Tuning a minibinder against an ArsR family regulator

The binder covers a patch of an ArsR family transcriptional regulator from Micrococcaceae that is made of helices, adjoining strands and a loop. Several arginines project from this surface, with nonpolar and small polar side chains between them. The binder has 73 residues and meets the patch with two helices.

Target sequence: MRILSTIDVLARFGKALADPTRAAILLQIKDGPAFPSDLADSIGVSRQILSNHLACLRDCGLVAAEPVGRRVRYELSDAKLAHALEDLLGTILTVDTICGCAEPECAQDTTAGSLASPDTLEVRS

Starting binder: DLDALIAEFKASQETLQGIRRELEEEIEELSESGDPEELEEAEEDLEDIEFYMQEEGNLFKRKIKRLRAAQNQ

Predicted structure:
Amino acid sequence: MRILSTIDVLARFGKALADPTRAAILLQIKDGPAFPSDLADSIGVSRQILSNHLACLRDCGLVAAEPVGRRVRYELSDAKLAHALEDLLGTILTVDTICGCAEPECAQDTTAGSLASPDTLEVRS
Amino acid sequence: DLDALIAEFKASQETLQGIRRELEEEIEELSESGDPEELEEAEEDLEDIEFYMQEEGNLFKRKIKRLRAAQNQ
């Protein structure tokens, strides 16, 4: 039997949120269910891209599909997720750099320094 | 179980294909003599069903890939 550690749970959640499109989807449905066309329009992505991200979010257990008649709406799988997202958004982050961690011990030694800006990064994959 | 996952996906797709066909027939009828608002609603329903069929396929592919990886370990 395999039991997910709290570290594994947090890492999965963080990976889901790290993608800007998936974060936008979660924020859009945090206040209530939405139809796919409304999500695509609101976020500004193609239906194909949206479909891939929704499948990922469903596979992770963060999003559920709700049939309504002959249509389908997407919603957060748990109300606790909405509260968690609201708490994160209520956190005031004062940043002079892309990374908000002020502790030297928390600094990443990878290429995250001057190149972590979304405006200067290219999507390679 | 791989066989169960495939069977669930096939059953879901068959149900959704039935709904899609009904909507396609309804749209054809409404296009000839129907209320424009009802036509627009049926077209939106069709788009949502087709989106969901695609999204179910994407989810199925993810689950299959994960299950096959686990079997190889």

All structures and effects on binding described here are inferred by computation, not observed in experiments. Every change is made to the binder, and each design is compared with the baseline, the best design up to that point.

The first design makes the changes L23Q and E44R. L23 rests against target R70, while E44 only grazes target R71. The pair is expected to enhance affinity and becomes the baseline. Q23 hydrogen bonds to R70, and R44 hydrogen bonds to target S37 and forms salt bridges with target D38 and D41. Replacing a negative charge with a positive one near these aspartates plausibly helps, though neither change is tested alone.

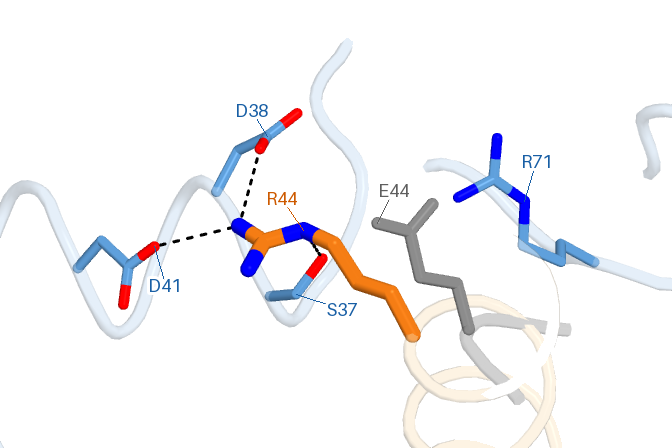
E44R with target S37, D38, D41 and R71, showing the old side chain in gray, the new one in orange and target residues in blue. Only one of the repeated predictions is pictured each time, with dashes for its possible hydrogen bonds; the text goes by what most predictions agree on, which may be fewer bonds.

Next come L59A and R66F. L59 lies against target R58 and D59, and R66 forms a salt bridge with that same aspartate. Predicted binding is much weaker. The model finds no reliable placement for the binder, so new contacts cannot be read. Shrinking the leucine and removing the charge may together loosen this end of the interface.

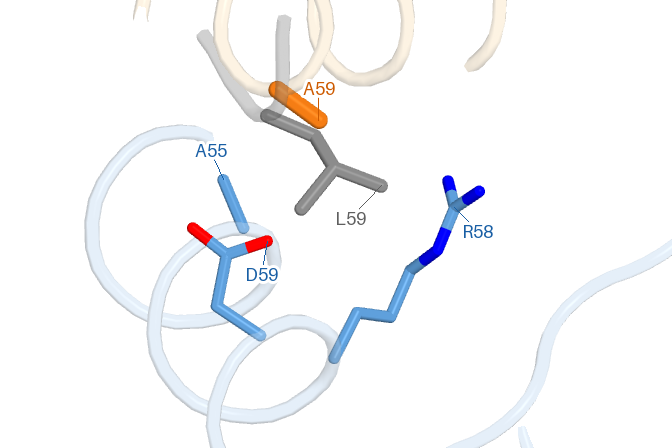
L59A with target A55, R58 and D59.

E26D shortens an acidic side chain that pairs with target R70. This design is predicted to bind better and takes over as the baseline. D26 keeps the salt bridge, so the contacts do not explain the gain, although a shorter side chain may lose less freedom on binding.

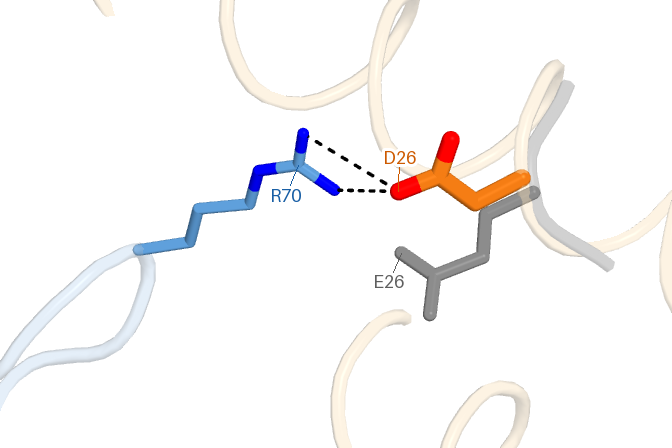
E26D with target R70.

F51Y and Q54F are tried together. F51 nestles among target P36, R47, L50, S51, L54 and Y74, while Q54 brushes target Q48 and S51. The changes are expected to reduce affinity. Y51 touches R47, Q48 and S51 but loses the more hydrophobic neighbors, and F54 makes little contact. The added hydroxyl may fit poorly in the pocket, though F54 could share the blame.

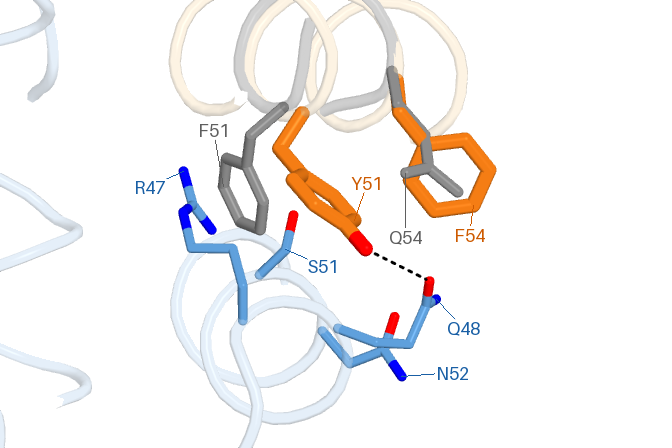
F51Y and Q54F with target R47, Q48, S51 and N52, the old binder overlaid on the new pose.

L59M replaces the leucine beside target R58 and D59 with an unbranched, flexible side chain. The design is predicted to bind far worse, and its position on the target is uncertain. Methionine is also hydrophobic, so the shape of leucine may matter here.

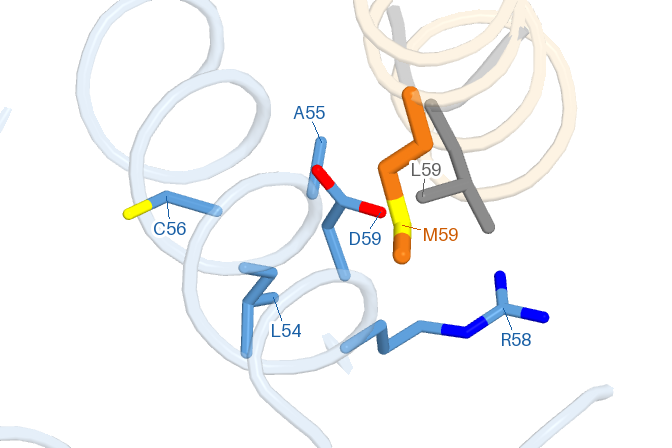
L59M with target L54, A55, C56, R58 and D59, the variant overlaid on the earlier pose.

F51M puts methionine in place of the ring that sits between target P36, L50, L54 and Y74. On this baseline, it is expected to reduce affinity sharply. M51 still reaches target P36, R47 and L50, but no longer lies against S51, L54 or Y74, and the hydrogen bonds from binder Q23 and R44 also disappear. A less completely filled pocket is a possible cause.

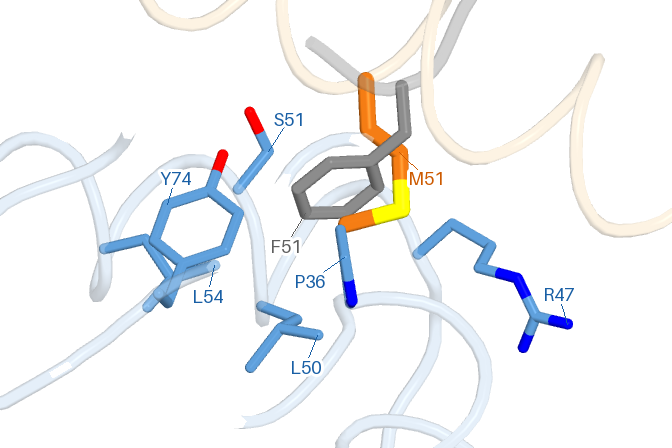
F51M with target P36, R47, L50, S51, L54 and Y74.

Another design combines N58T and L59W. N58 hydrogen bonds to target S51 and N52, and L59 contacts target R58 and D59. Predicted binding is far weaker. T58 gives up those hydrogen bonds and simply touches target A55. W59 keeps the leucine's partners, but binder E56 loses its salt bridge to target R58. The missing polar contacts, the bulky ring or both could be responsible.

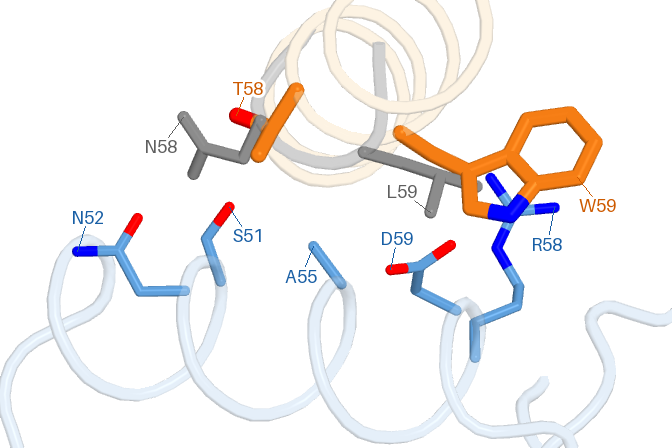
N58T and L59W with target S51, N52, A55, R58 and D59.

E22N and R62I each remove a charge. E22 has formed a salt bridge with target R70 since the first changes, and R62 stretches across target A55, C56 and D59. The result is predicted to bind worse. I62 retains the same neighbors, whereas N22 hardly reaches R70. The lost salt bridge is a likely cost, but isoleucine, which is less suited to helices, may contribute.

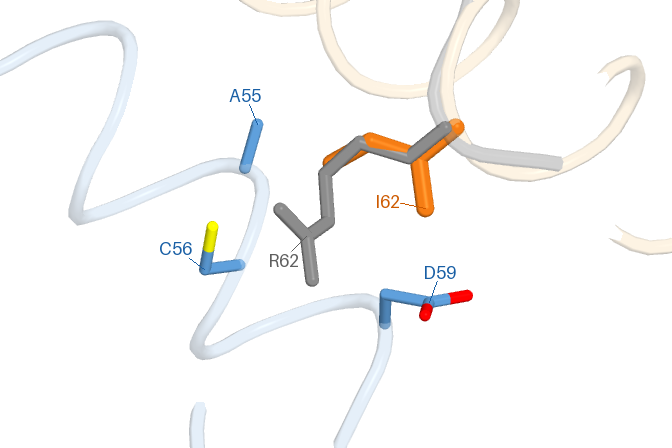
R62I with target A55, C56 and D59.

E55R is paired with K63R. E55 lies among target S51, L54 and A55, forms a salt bridge with target R58 and hydrogen bonds to target Y74. K63 only skims target D59. These changes are expected to reduce affinity greatly, and no dependable pose emerges. K63R preserves charge, so suspicion falls on the reversal at 55, which would put one arginine next to another.

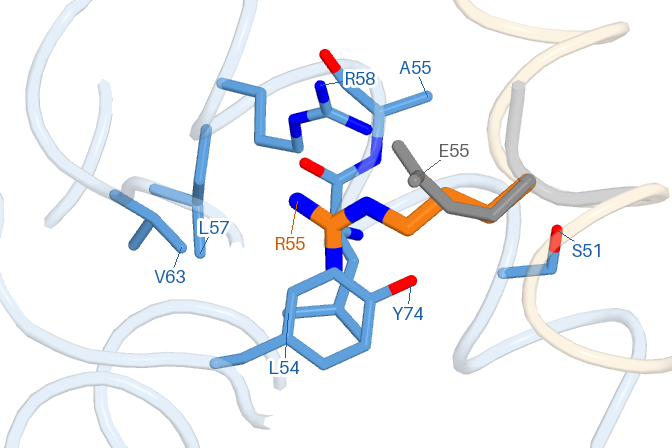
E55R with target S51, L54, A55, L57, R58, V63 and Y74, the variant overlaid on the earlier pose.

D45M and R62L replace charged residues with hydrophobic ones. D45 forms a salt bridge with target R71, and R62 covers target A55, C56 and D59. Predicted binding is stronger, and both changes enter the baseline. M45 lies along R71, which still pairs with binder D48, while L62 keeps the arginine's neighbors. Both new residues favor helices and can cover nonpolar atoms, which may explain the gain, but their separate shares are unknown.

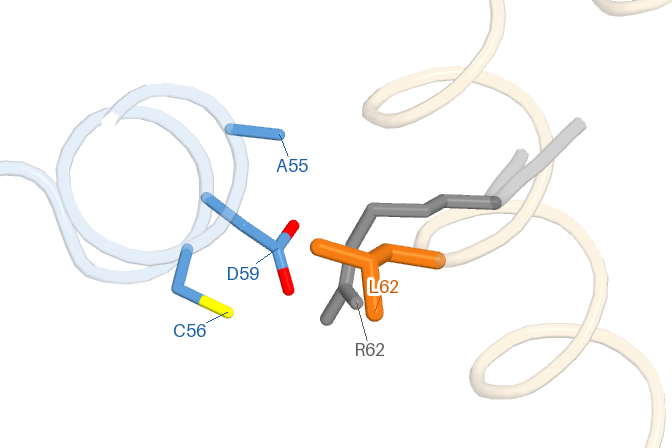
R62L with target A55, C56 and D59.

The next design joins S12H to F51M. S12 has no lasting contact with the target, and F51 still occupies the pocket by target P36, L54 and Y74. Predicted binding is essentially unchanged, so the baseline stays. H12 makes no steady contact either. M51 again misses L54 and Y74, but now touches target S37 and forms a backbone hydrogen bond with target S51, while binder D48 gains contact with target F35. These may compensate. The cost of F51M evidently depends on the rest of the sequence, which differs from the earlier attempt at positions 12, 45 and 62.

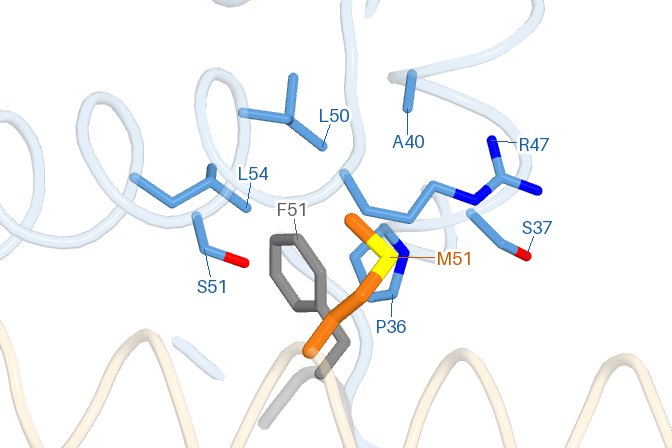
F51M with target P36, S37, A40, R47, L50, S51 and L54.

E55Q and L59M alter two residues that both contact target R58, the glutamate through a salt bridge. The design is predicted to bind worse. Q55 hydrogen bonds to target R58, Y74 and the backbone of S51, and M59 shifts from target D59 toward A55. Binder D48 also loses its salt bridge to target R71. The neutral amide may be an incomplete substitute for the charge.

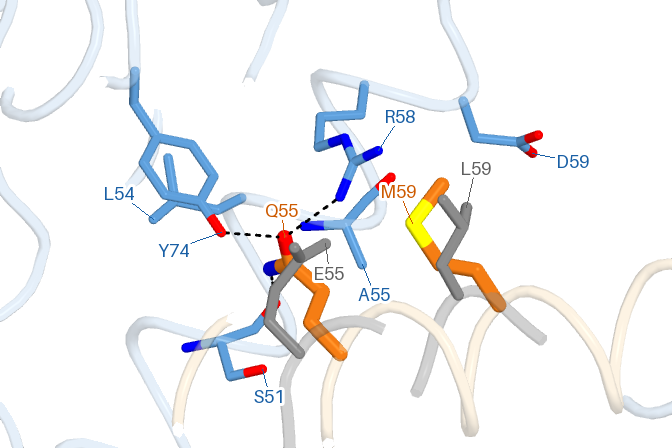
E55Q and L59M with target S51, L54, A55, R58, D59 and Y74.

E55Q then appears with Q71M, which changes a binder residue that has no steady target contact. E55, as before, engages target R58 and Y74. This time predicted binding is much weaker. M71 stays clear of the target, Q55 makes the same hydrogen bonds, and binder D48 again parts from target R71. The contacts point toward position 55 as the cause.

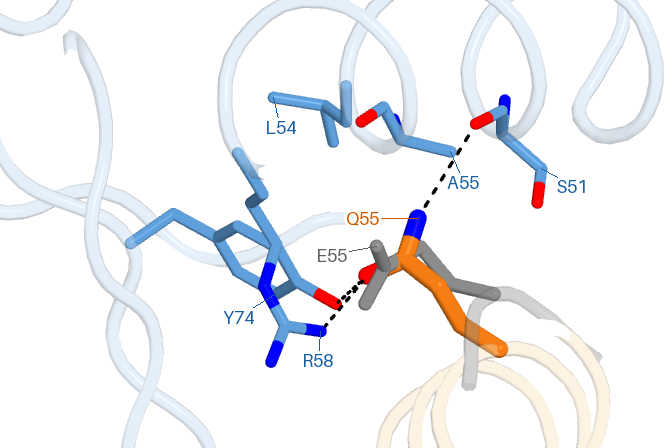
E55Q with target S51, L54, A55, R58 and Y74.

E47F and L62E add a ring at one site and an acid at another. E47 makes only glancing contact with target R47, while L62 covers target A55, C56 and D59. The combination is expected to reduce affinity substantially. F47 gains contact with target P36, S37, A40 and R47. E62 forms a salt bridge with target R58 but sits close to the like charge of D59, and binder D26 loses its link to target R70. Repulsion and lost nonpolar contact at 62 may outweigh any benefit from the ring.

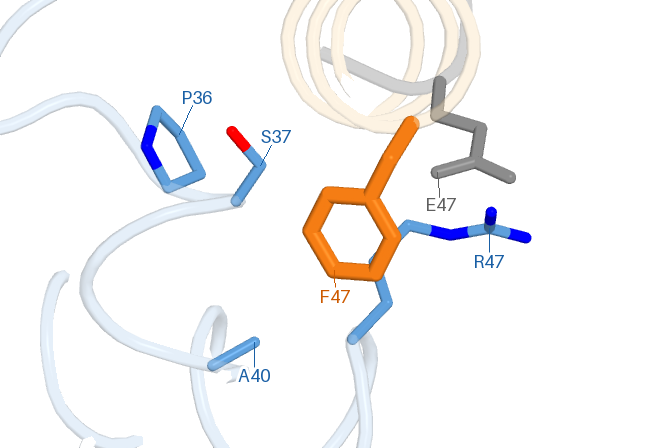
E47F with target P36, S37, A40 and R47.

E55Q on its own removes the charge facing target R58 while keeping nearly the same shape. It is predicted to bind far worse. Q55 hydrogen bonds to target R58 and Y74, but the salt bridge is gone, as is the one between binder D48 and target R71. This isolates the change and suggests that the negative charge matters. The contacts do not show why the penalty is smaller alongside L59M, itself costly on an earlier baseline.

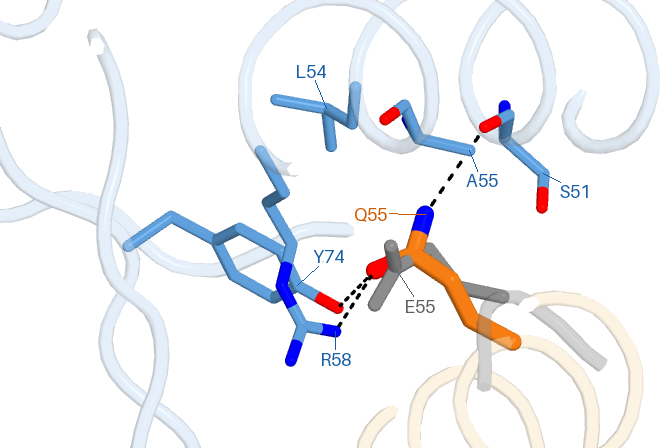
E55Q alone, with target S51, L54, A55, R58 and Y74.

E22R and E55K reverse the charges that pair with target R70 and R58, respectively. Predicted binding is far weaker, and the binder cannot be placed with confidence. Two attractions probably become repulsions, though their effects cannot be separated.

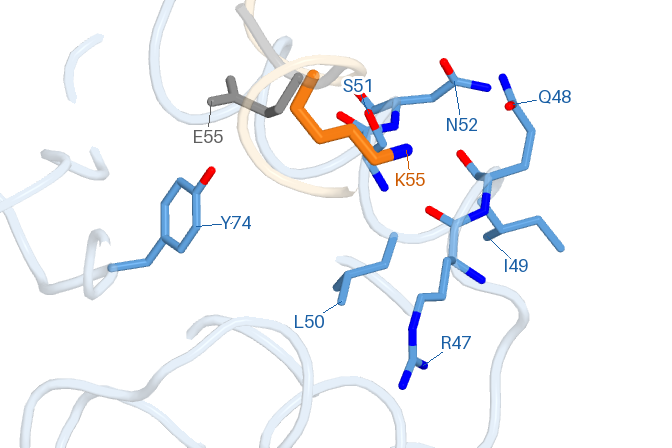
E55K with target R47, Q48, I49, L50, S51, N52 and Y74, the variant overlaid on the earlier pose.

E55Y and K63H place rings where E55 bonds to target R58 and Y74 and where K63 brushes target D59. The pair is expected to reduce affinity. Y55 lies against target L54, A55, R58 and Y74, while H63 remains peripheral. Neither binder position 55 nor E56 now forms a salt bridge with R58, and the ring's contacts may only partly make up for that.

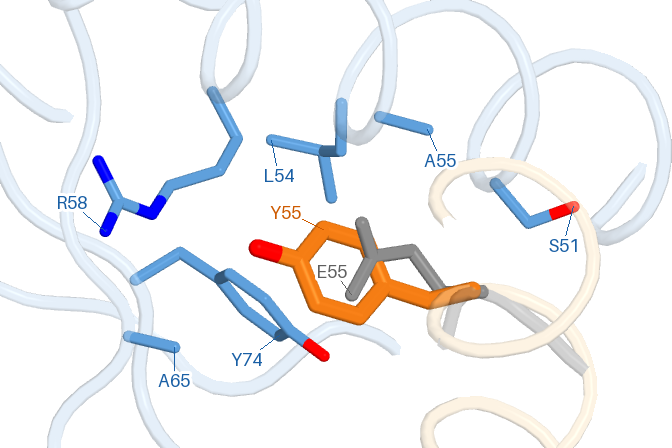
E55Y with target S51, L54, A55, R58, A65 and Y74.

The best design overall carries L23Q, E26D, E44R, D45M and R62L. It is predicted to bind far better than the starting binder, and its interface is modelled with confidence.

Final binder: DLDALIAEFKASQETLQGIRREQEEDIEELSESGDPEELEEAERMLEDIEFYMQEEGNLFKLKIKRLRAAQNQ

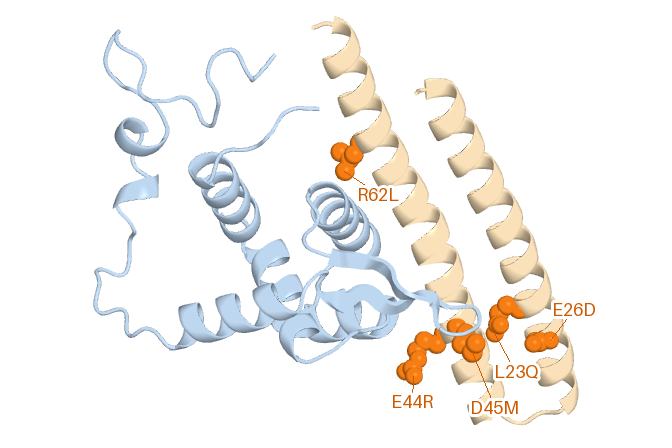
The whole final complex, with the target in pale blue, the binder in pale orange and side chains that differ from the start as orange spheres.

Against this target, the predictions favor acidic side chains facing the arginines. Binder E55 is the clearest case, pairing with target R58 and hydrogen bonding to Y74, with binder E56 alongside. Every design that replaces E55 is predicted to bind worse. Binder E22, D26 and the neutral Q23 surround target R70, while binder E41 and D48 pair with target R71. Positive charge suits other places, with binder R44 near target S37 and D38, and binder R66 beside target D59.

Between these charges, the predictions favor hydrophobic residues of the appropriate shape. Phenylalanine at binder position 51 is the most dependable choice for the pocket by target P36, L50, L54 and Y74, with methionine tolerated in only one setting. Leucine is favored at 59, and the best design pairs methionine at 45 with leucine at 62, while keeping N58 to hydrogen bond with target S51 and N52. The predictions argue against neutral or positive residues at 55, positive charge at 22, smaller, bulkier or more flexible residues at 59, and an acid at 62 next to target D59, although several of these lessons rest on paired changes.